# Minibinder design review: Metanogen output domain-containing protein

The target is a bacterial Metanogen output domain-containing protein, possibly a single domain of it.

Target sequence: MDEKIAYFNDLLVRLEEIFYHELSGMTHPKVEYVGIDFLRSKNIEGTTVEEILDNCIKEITAGGLAEEVTYSRAGEGILLILKIKNCIHIPMEAKLQYGLKNEGGVAPYMCPIANMILDRILEVLKFQMVYNASIESIDTETGECSLKCVIYESVEKIGQVGDWRDL

Starting binder: SREERLRRMRRELARKARDLLGFETYREELNIILNLIVMSENLGDEDVVEENLRRIARILDVVERRKRAQ

Modelled complex:
């Protein structure tokens, strides 16, 4: 219970930073930072993407932020597919309806669960590249959300694969 | 009652956030704000919830001012 209140507060602080500090000369608070505080408060360690993912998932499910998170990798490890079941955010998306109508069936919201996972992978493994993530599907009746995430270990990897959208 | 006041606050804030969704610059942030308003229904600490809804109201005032200034 207290952990969900702390999560709420952390999300709100990140949003406040975007709007209140815009005029103060503060550089670049970003929507991609919304949610990252949850896992930064944990001691997430690992030497592989899979190890870090497993540790992140353990904390996410223990915190009640999602019932289940599973993953698979493709594209020689650059592509990460996340499947999230009954996350704390998905029932709210159904009430909003906005995301499903604006992109021809693709929801436009940022996913704080994906944000916190990707933040841990990039920081702990010292990956150099900004990730890209998009929501592939949201099924509010089954509670399932699927995301496609792109992770580059180094600049050299960008030149070795085709268009990430085709993976 | 406090419960009734909180329900009214949520309804009014959600309406305001939805009306602002046409302002593309902050669409993602507004979507997260709407998620937070709905999430507050499931939190048990009414003091924290009321304060956080007031913080959301202040954010929406900023967004509204930015929309008028563009």

All structures and binding outcomes here are computed, and experiments could tell a different story.

## Round 1: Arg55→Glu

My guess from the modelling is that Arg55→Glu greatly weakens binding. In the starting binder, this helix 3 arginine lies against target Leu12 and forms a salt bridge with target Glu16. The variant has no reliable docked structure. Reversing the charge probably turns attraction to Glu16 into repulsion.

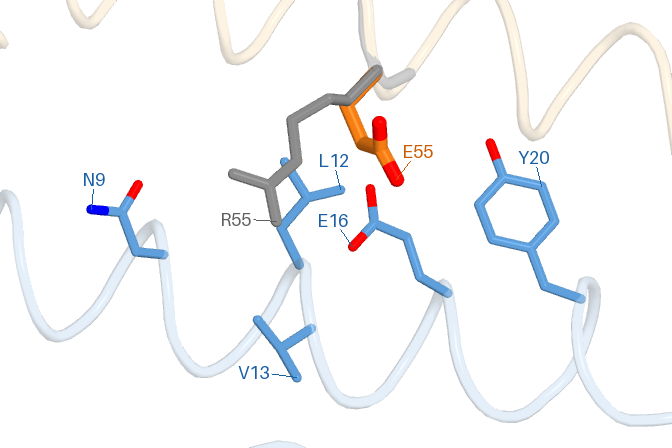
Arg55→Glu laid onto the earlier pose near target Leu12 and Glu16, with the old side chain gray, the new one orange and target residues blue. Here and below, any dashes link polar atoms that lie close in one sampled model; the text counts only contacts that most of the models share.

## Round 2: Leu36→Met/Ser40→Val

For binding to the target, Leu36→Met/Ser40→Val is predicted to be beneficial, and it becomes the running best. Both positions are in helix 2. Methionine keeps leucine's contacts with target Phe8, Leu11 and Leu12 and also reaches Leu15. Valine, like serine, touches target Phe8, but offers the ring a nonpolar surface.

Elsewhere, binder Ile33 takes over from Ile32 against target Leu15, binder Leu43 gains target Ile5, and the hydrogen bond to target Asn9 passes from binder Asn52 to Arg55. This round alone cannot divide the credit between the mutations.

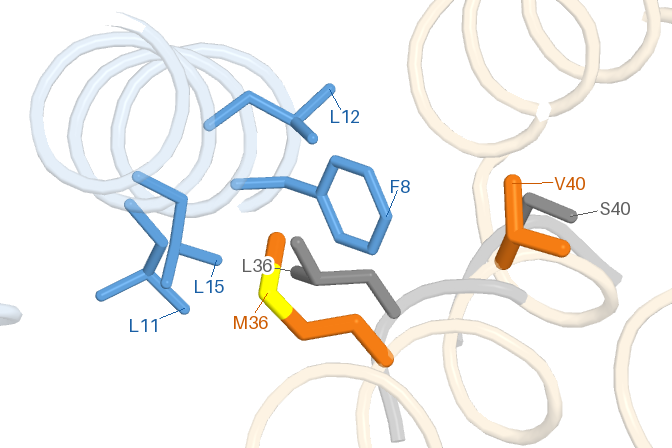
Leu36→Met/Ser40→Val beside target Phe8, Leu11, Leu12 and Leu15.

## Round 3: Met39→His

Met39→His is computed to be highly detrimental to binding. In the running best, this helix 2 methionine nestles against target Tyr7, Phe8 and Ile88. With histidine, the model cannot place the binder with confidence. A rigid, polar ring is probably a poor substitute for a flexible chain among these hydrophobic groups.

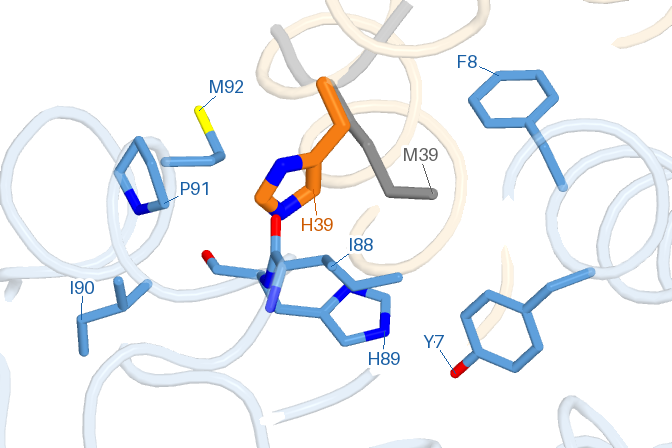
Met39→His superposed on the earlier pose near target Tyr7, Phe8 and Ile88.

## Round 4: Leu43→Ala

The Leu43→Ala variant's predicted engagement with the target fades sharply. Leu43, in the loop after helix 2, covers target Ile5 and Phe8. The variant finds no convincing bound arrangement, plausibly because alanine is too short to shield this end of the hydrophobic surface.

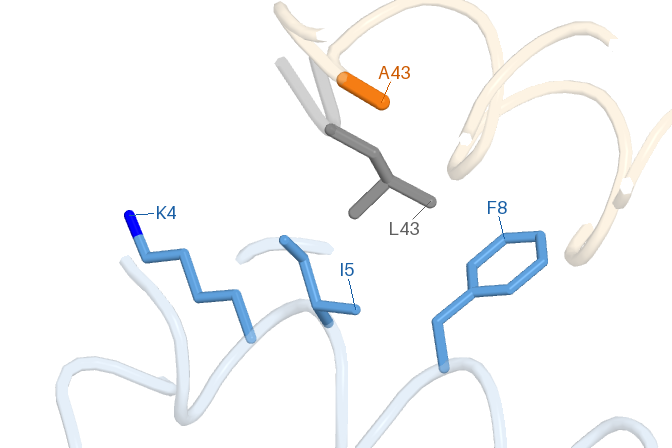
Leu43→Ala laid onto the earlier pose beside target Lys4, Ile5 and Phe8.

## Round 5: Met36→Leu

With Met36→Leu, binding is expected to increase relative to the running best, and this variant takes its place. The restored leucine gives up target Leu15 but retains Phe8, Leu11 and Leu12. Binder Ile56 now meets target Leu12, while binder Asn52 loses that contact. Leucine may fit more snugly, with less flexibility to surrender; methionine's extra reach brings no net advantage.

Only Ser40→Val now separates this design from the start, so the valine earns the credit for the gain over that design.

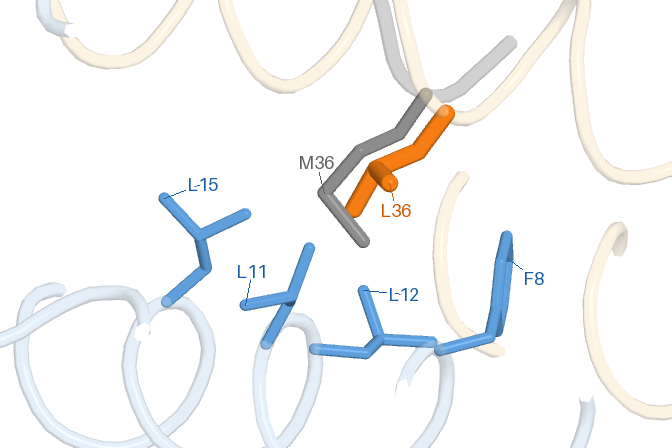
Met36→Leu among target Phe8, Leu11, Leu12 and Leu15.

## Round 6: Glu29→Asp

My reading of the prediction is that Glu29→Asp severely weakens binding. Although charged, this helix 2 glutamate rests against nonpolar target residues: Leu15, Ile18, Phe19 and Val31. Aspartate leaves the docking unresolved. Losing a methylene may remove useful packing and draw the charge closer to that surface, and aspartate also favors helices less.

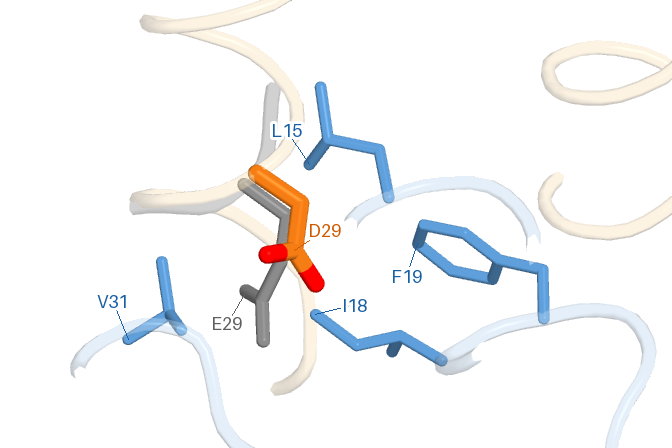
Glu29→Asp overlaid on the earlier pose near target Leu15, Ile18, Phe19 and Val31.

## Round 7: Glu28→Lys/Val62→Asp

For binding to the target, Glu28→Lys/Val62→Asp is predicted to be very harmful. Binder Glu28, in helix 2, touches target Val31 and Met110, while binder Val62, in helix 3, sits against target Phe19 and Tyr20. No dependable complex emerges. Placing a carboxylate against aromatic rings is the more obvious liability, but the charge reversal at position 28 could also contribute.

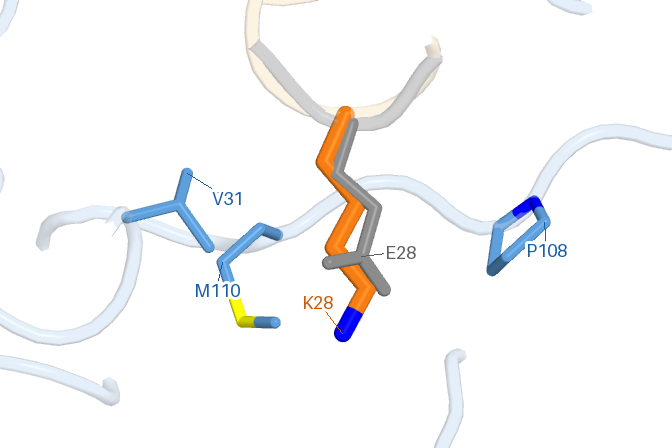
Glu28→Lys laid onto the earlier pose near target Val31, Pro108 and Met110.

## Round 8: Leu43→Phe/Arg66→Glu

Leu43→Phe/Arg66→Glu is modelled as strongly detrimental to binding. Binder Leu43 contacts target Lys4, Ile5 and Phe8. Binder Arg66, late in helix 3, leans on target Phe19 and hydrogen-bonds to its backbone. The variant's placement is uncertain. Phenylalanine may crowd the loop's site, and glutamate cannot act as a hydrogen-bond donor the way arginine does. Either could be responsible.

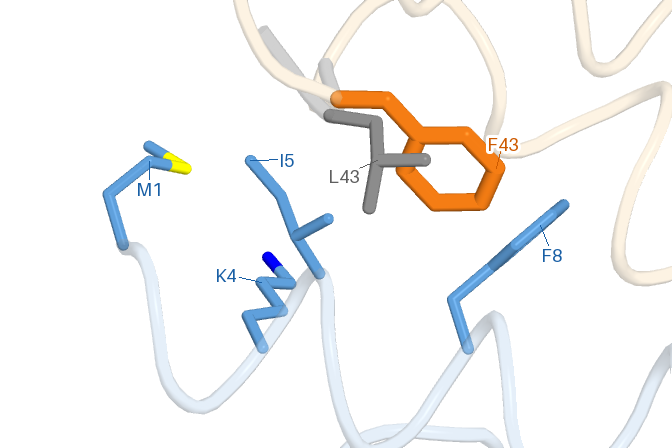
Leu43→Phe superposed on the earlier pose beside target Lys4, Ile5 and Phe8.

## Round 9: Leu21→Lys/Arg66→Glu

The Leu21→Lys/Arg66→Glu variant's engagement with the target is predicted to fall steeply, with no trustworthy docking. Leu21, in helix 1, has no consistent target contact in the running best. Arg66→Glu recurs from round 8, which casts suspicion on losing the arginine's hold on target Phe19. It is not tested alone, however, and lysine at position 21 might disturb the binder's own fold.

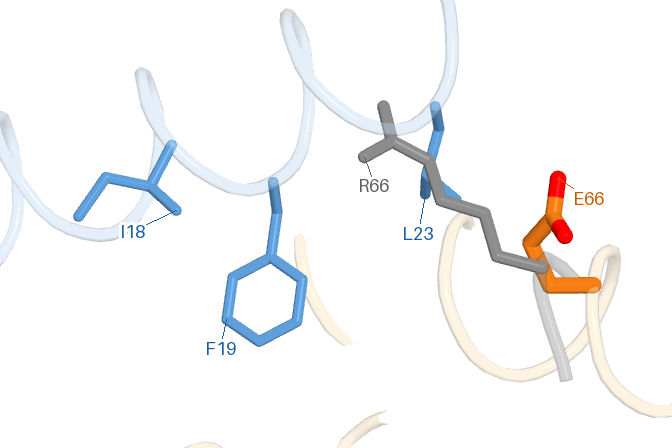
Arg66→Glu near target Ile18, Phe19 and Leu23.

## Round 10: Tyr26→Phe

With Tyr26→Phe, binding is expected to drop far below the running best. Tyr26, in the loop before helix 2, rests against target Phe19. The mutation removes only a hydroxyl, yet the model no longer settles on a bound structure. The contacts do not explain this, since the hydroxyl has no identified hydrogen-bond partner on the target.

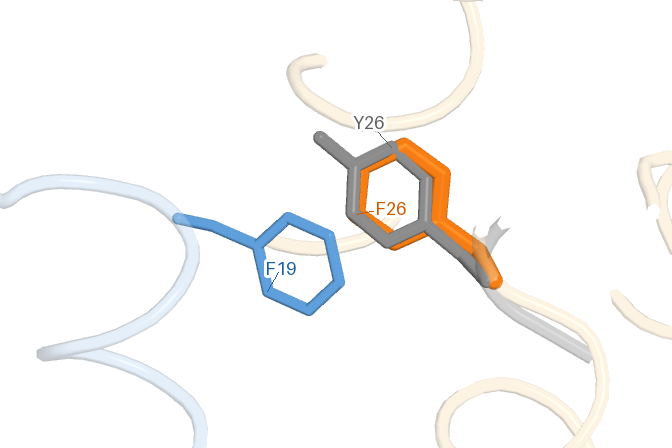
Tyr26→Phe overlaid on the earlier pose next to target Phe19.

## Round 11: Asn35→His

My guess from the model is that Asn35→His leaves binding about unchanged, so the running best stands. In helix 2, asparagine hydrogen-bonds to the side chains of target His89 and Glu93 and to the His89 backbone, while touching Met92. Histidine loses the backbone bond, keeps the others and adds packing against Glu93.

Binder Ile32 regains target Leu15, while binder Met39 and Ile56 lose target His89 and Leu12, respectively. Histidine's ability to hydrogen-bond probably explains why it is tolerated.

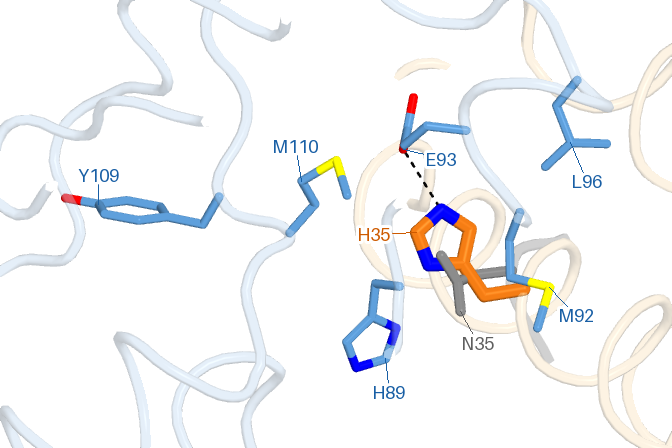
Asn35→His beside target His89, Met92 and Glu93.

## Round 12: Leu36→Met/Arg58→Gln

For binding to the target, Leu36→Met/Arg58→Gln is computed to be very harmful, leaving no credible complex. Binder Leu36 contacts target Phe8, Leu11 and Leu12, whereas Arg58, in helix 3, only grazes target Tyr20.

This variant differs from the well-docked round 2 design only by Arg58→Gln, which implicates that mutation, at least alongside Met36. So faint a contact hardly explains the loss; overall charge or helix stability may be involved.

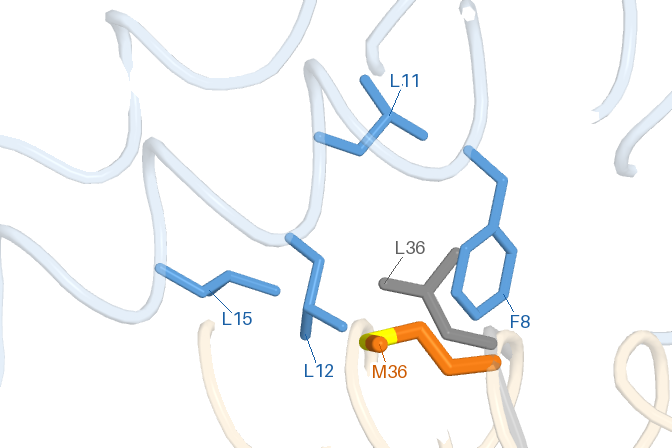
Leu36→Met laid onto the earlier pose among target Phe8, Leu11, Leu12 and Leu15.

## Round 13: Asn35→Val/Leu36→Ile

Asn35→Val/Leu36→Ile is predicted to be severely detrimental to binding, and its position on the target is unclear. Valine cannot reproduce asparagine's hydrogen bonds to target His89 and Glu93. Isoleucine changes the shape presented to target Phe8, Leu11 and Leu12. Adjacent β-branched residues may also strain helix 2, and these effects cannot be separated.

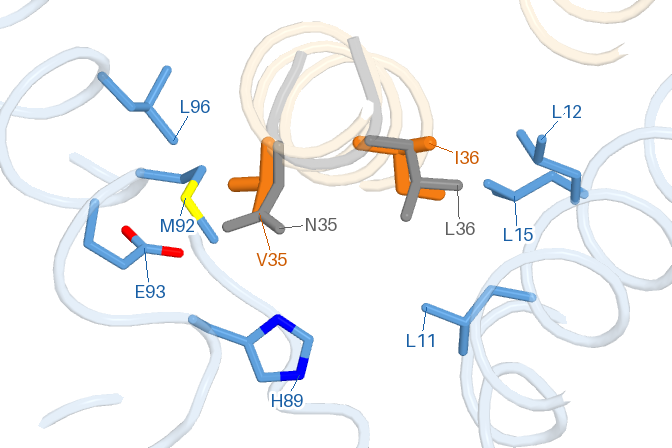
Asn35→Val/Leu36→Ile near target Leu11, Leu12, His89, Met92 and Glu93.

## Round 14: Glu29→Arg/Asn35→Phe

The Glu29→Arg/Asn35→Phe variant's modelled engagement with the target fades drastically, without a well-defined binding mode. Arginine brings greater length and opposite charge to the site by target Leu15, Ile18, Phe19 and Val31. Phenylalanine supplies a ring, as histidine does, but cannot hydrogen-bond to target His89 or Glu93. That fits a need for polarity at position 35, though both nonpolar replacements come with another mutation.

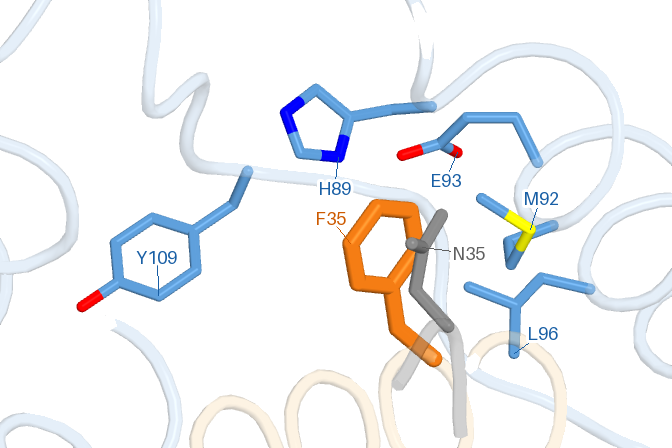
Asn35→Phe beside target His89, Met92 and Glu93.

## Round 15: Asn42→Ile/Ile59→Trp

With Asn42→Ile/Ile59→Trp, binding is expected to decrease greatly relative to the running best. Asn42, ending helix 2, makes no persistent target contact. Ile59, in helix 3, fits against target Leu15, Glu16 and Phe19, with a backbone hydrogen bond to target Tyr20. The variant cannot be docked reliably. Tryptophan may be too bulky, although Asn42→Ile could also disrupt the helix's end.

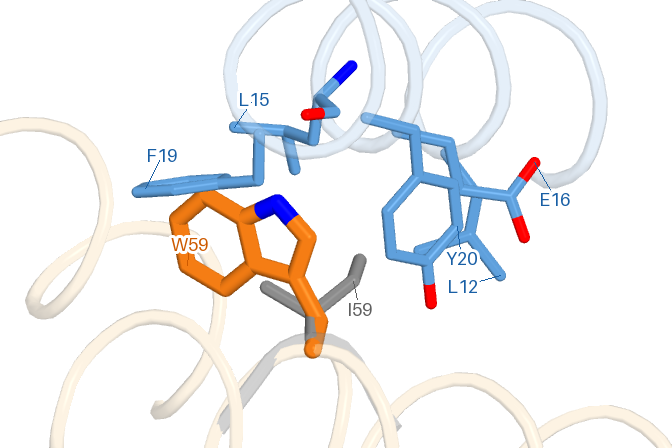
Ile59→Trp superposed on the earlier pose near target Leu15, Glu16, Phe19 and Tyr20.

## Round 16: Met39→Lys

My reading of the model is that Met39→Lys greatly weakens binding. Binder Met39 now lies among target Phe8, Ile88, His89 and Met92, and lysine yields no assured fit. It is similarly long and flexible, but its charge is probably costly to bury. Together with round 3, this suggests that the site needs a nonpolar side chain.

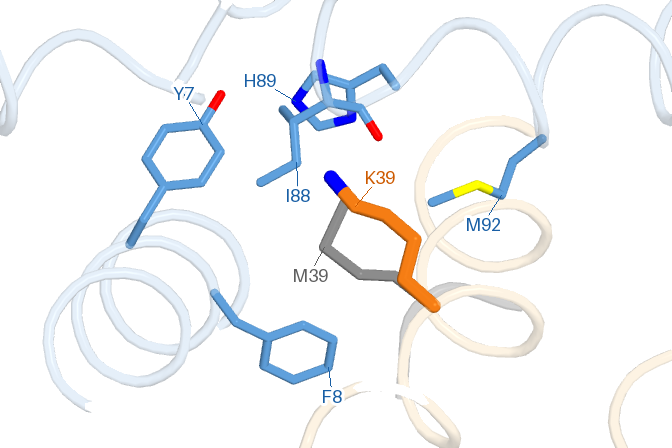
Met39→Lys overlaid on the earlier pose near target Phe8, Ile88, His89 and Met92.

## The best design and what the target wants

The overall best is the round 5 design, which carries only Ser40→Val. It has a confidently modelled interface and is predicted to bind better than the start.

Final binder: SREERLRRMRRELARKARDLLGFETYREELNIILNLIVMVENLGDEDVVEENLRRIARILDVVERRKRAQ

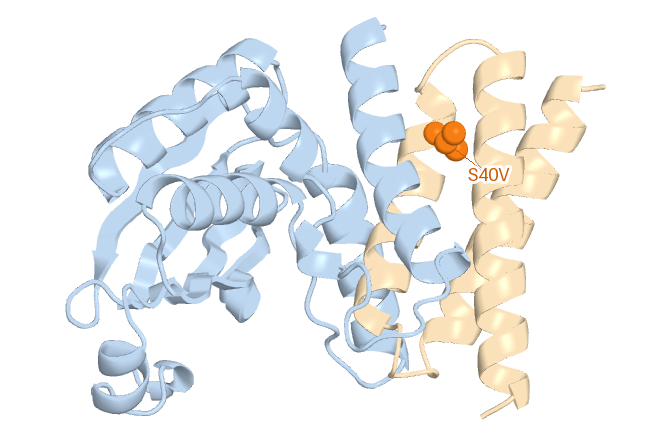
The final complex, with the target pale blue, the binder pale orange and the side chain that differs from the start shown as orange spheres.

The predictions favor closely fitted hydrophobic side chains around target Phe8: binder Leu36, Met39, Val40 and Leu43. Valine is preferred to serine at 40, and leucine to methionine at 36. Avoid polar or charged residues at 39 and truncation to alanine at 43.

Around target Phe19, they favor keeping binder Tyr26 and Glu29, where even conservative replacements fare badly. Binder Ile59, Val62 and Arg66 also line this patch. Avoiding bulk at 59 and negative charge at 62 and 66 is prudent, though that evidence comes from paired mutations.

Among the polar positions, the predictions favor a positive side chain at binder position 55, facing target Glu16, and asparagine or histidine at 35, hydrogen-bonding to target His89 and Glu93. Avoid an acid at 55, treat nonpolar residues at 35 with caution, and retain binder Arg58 despite its marginal contact.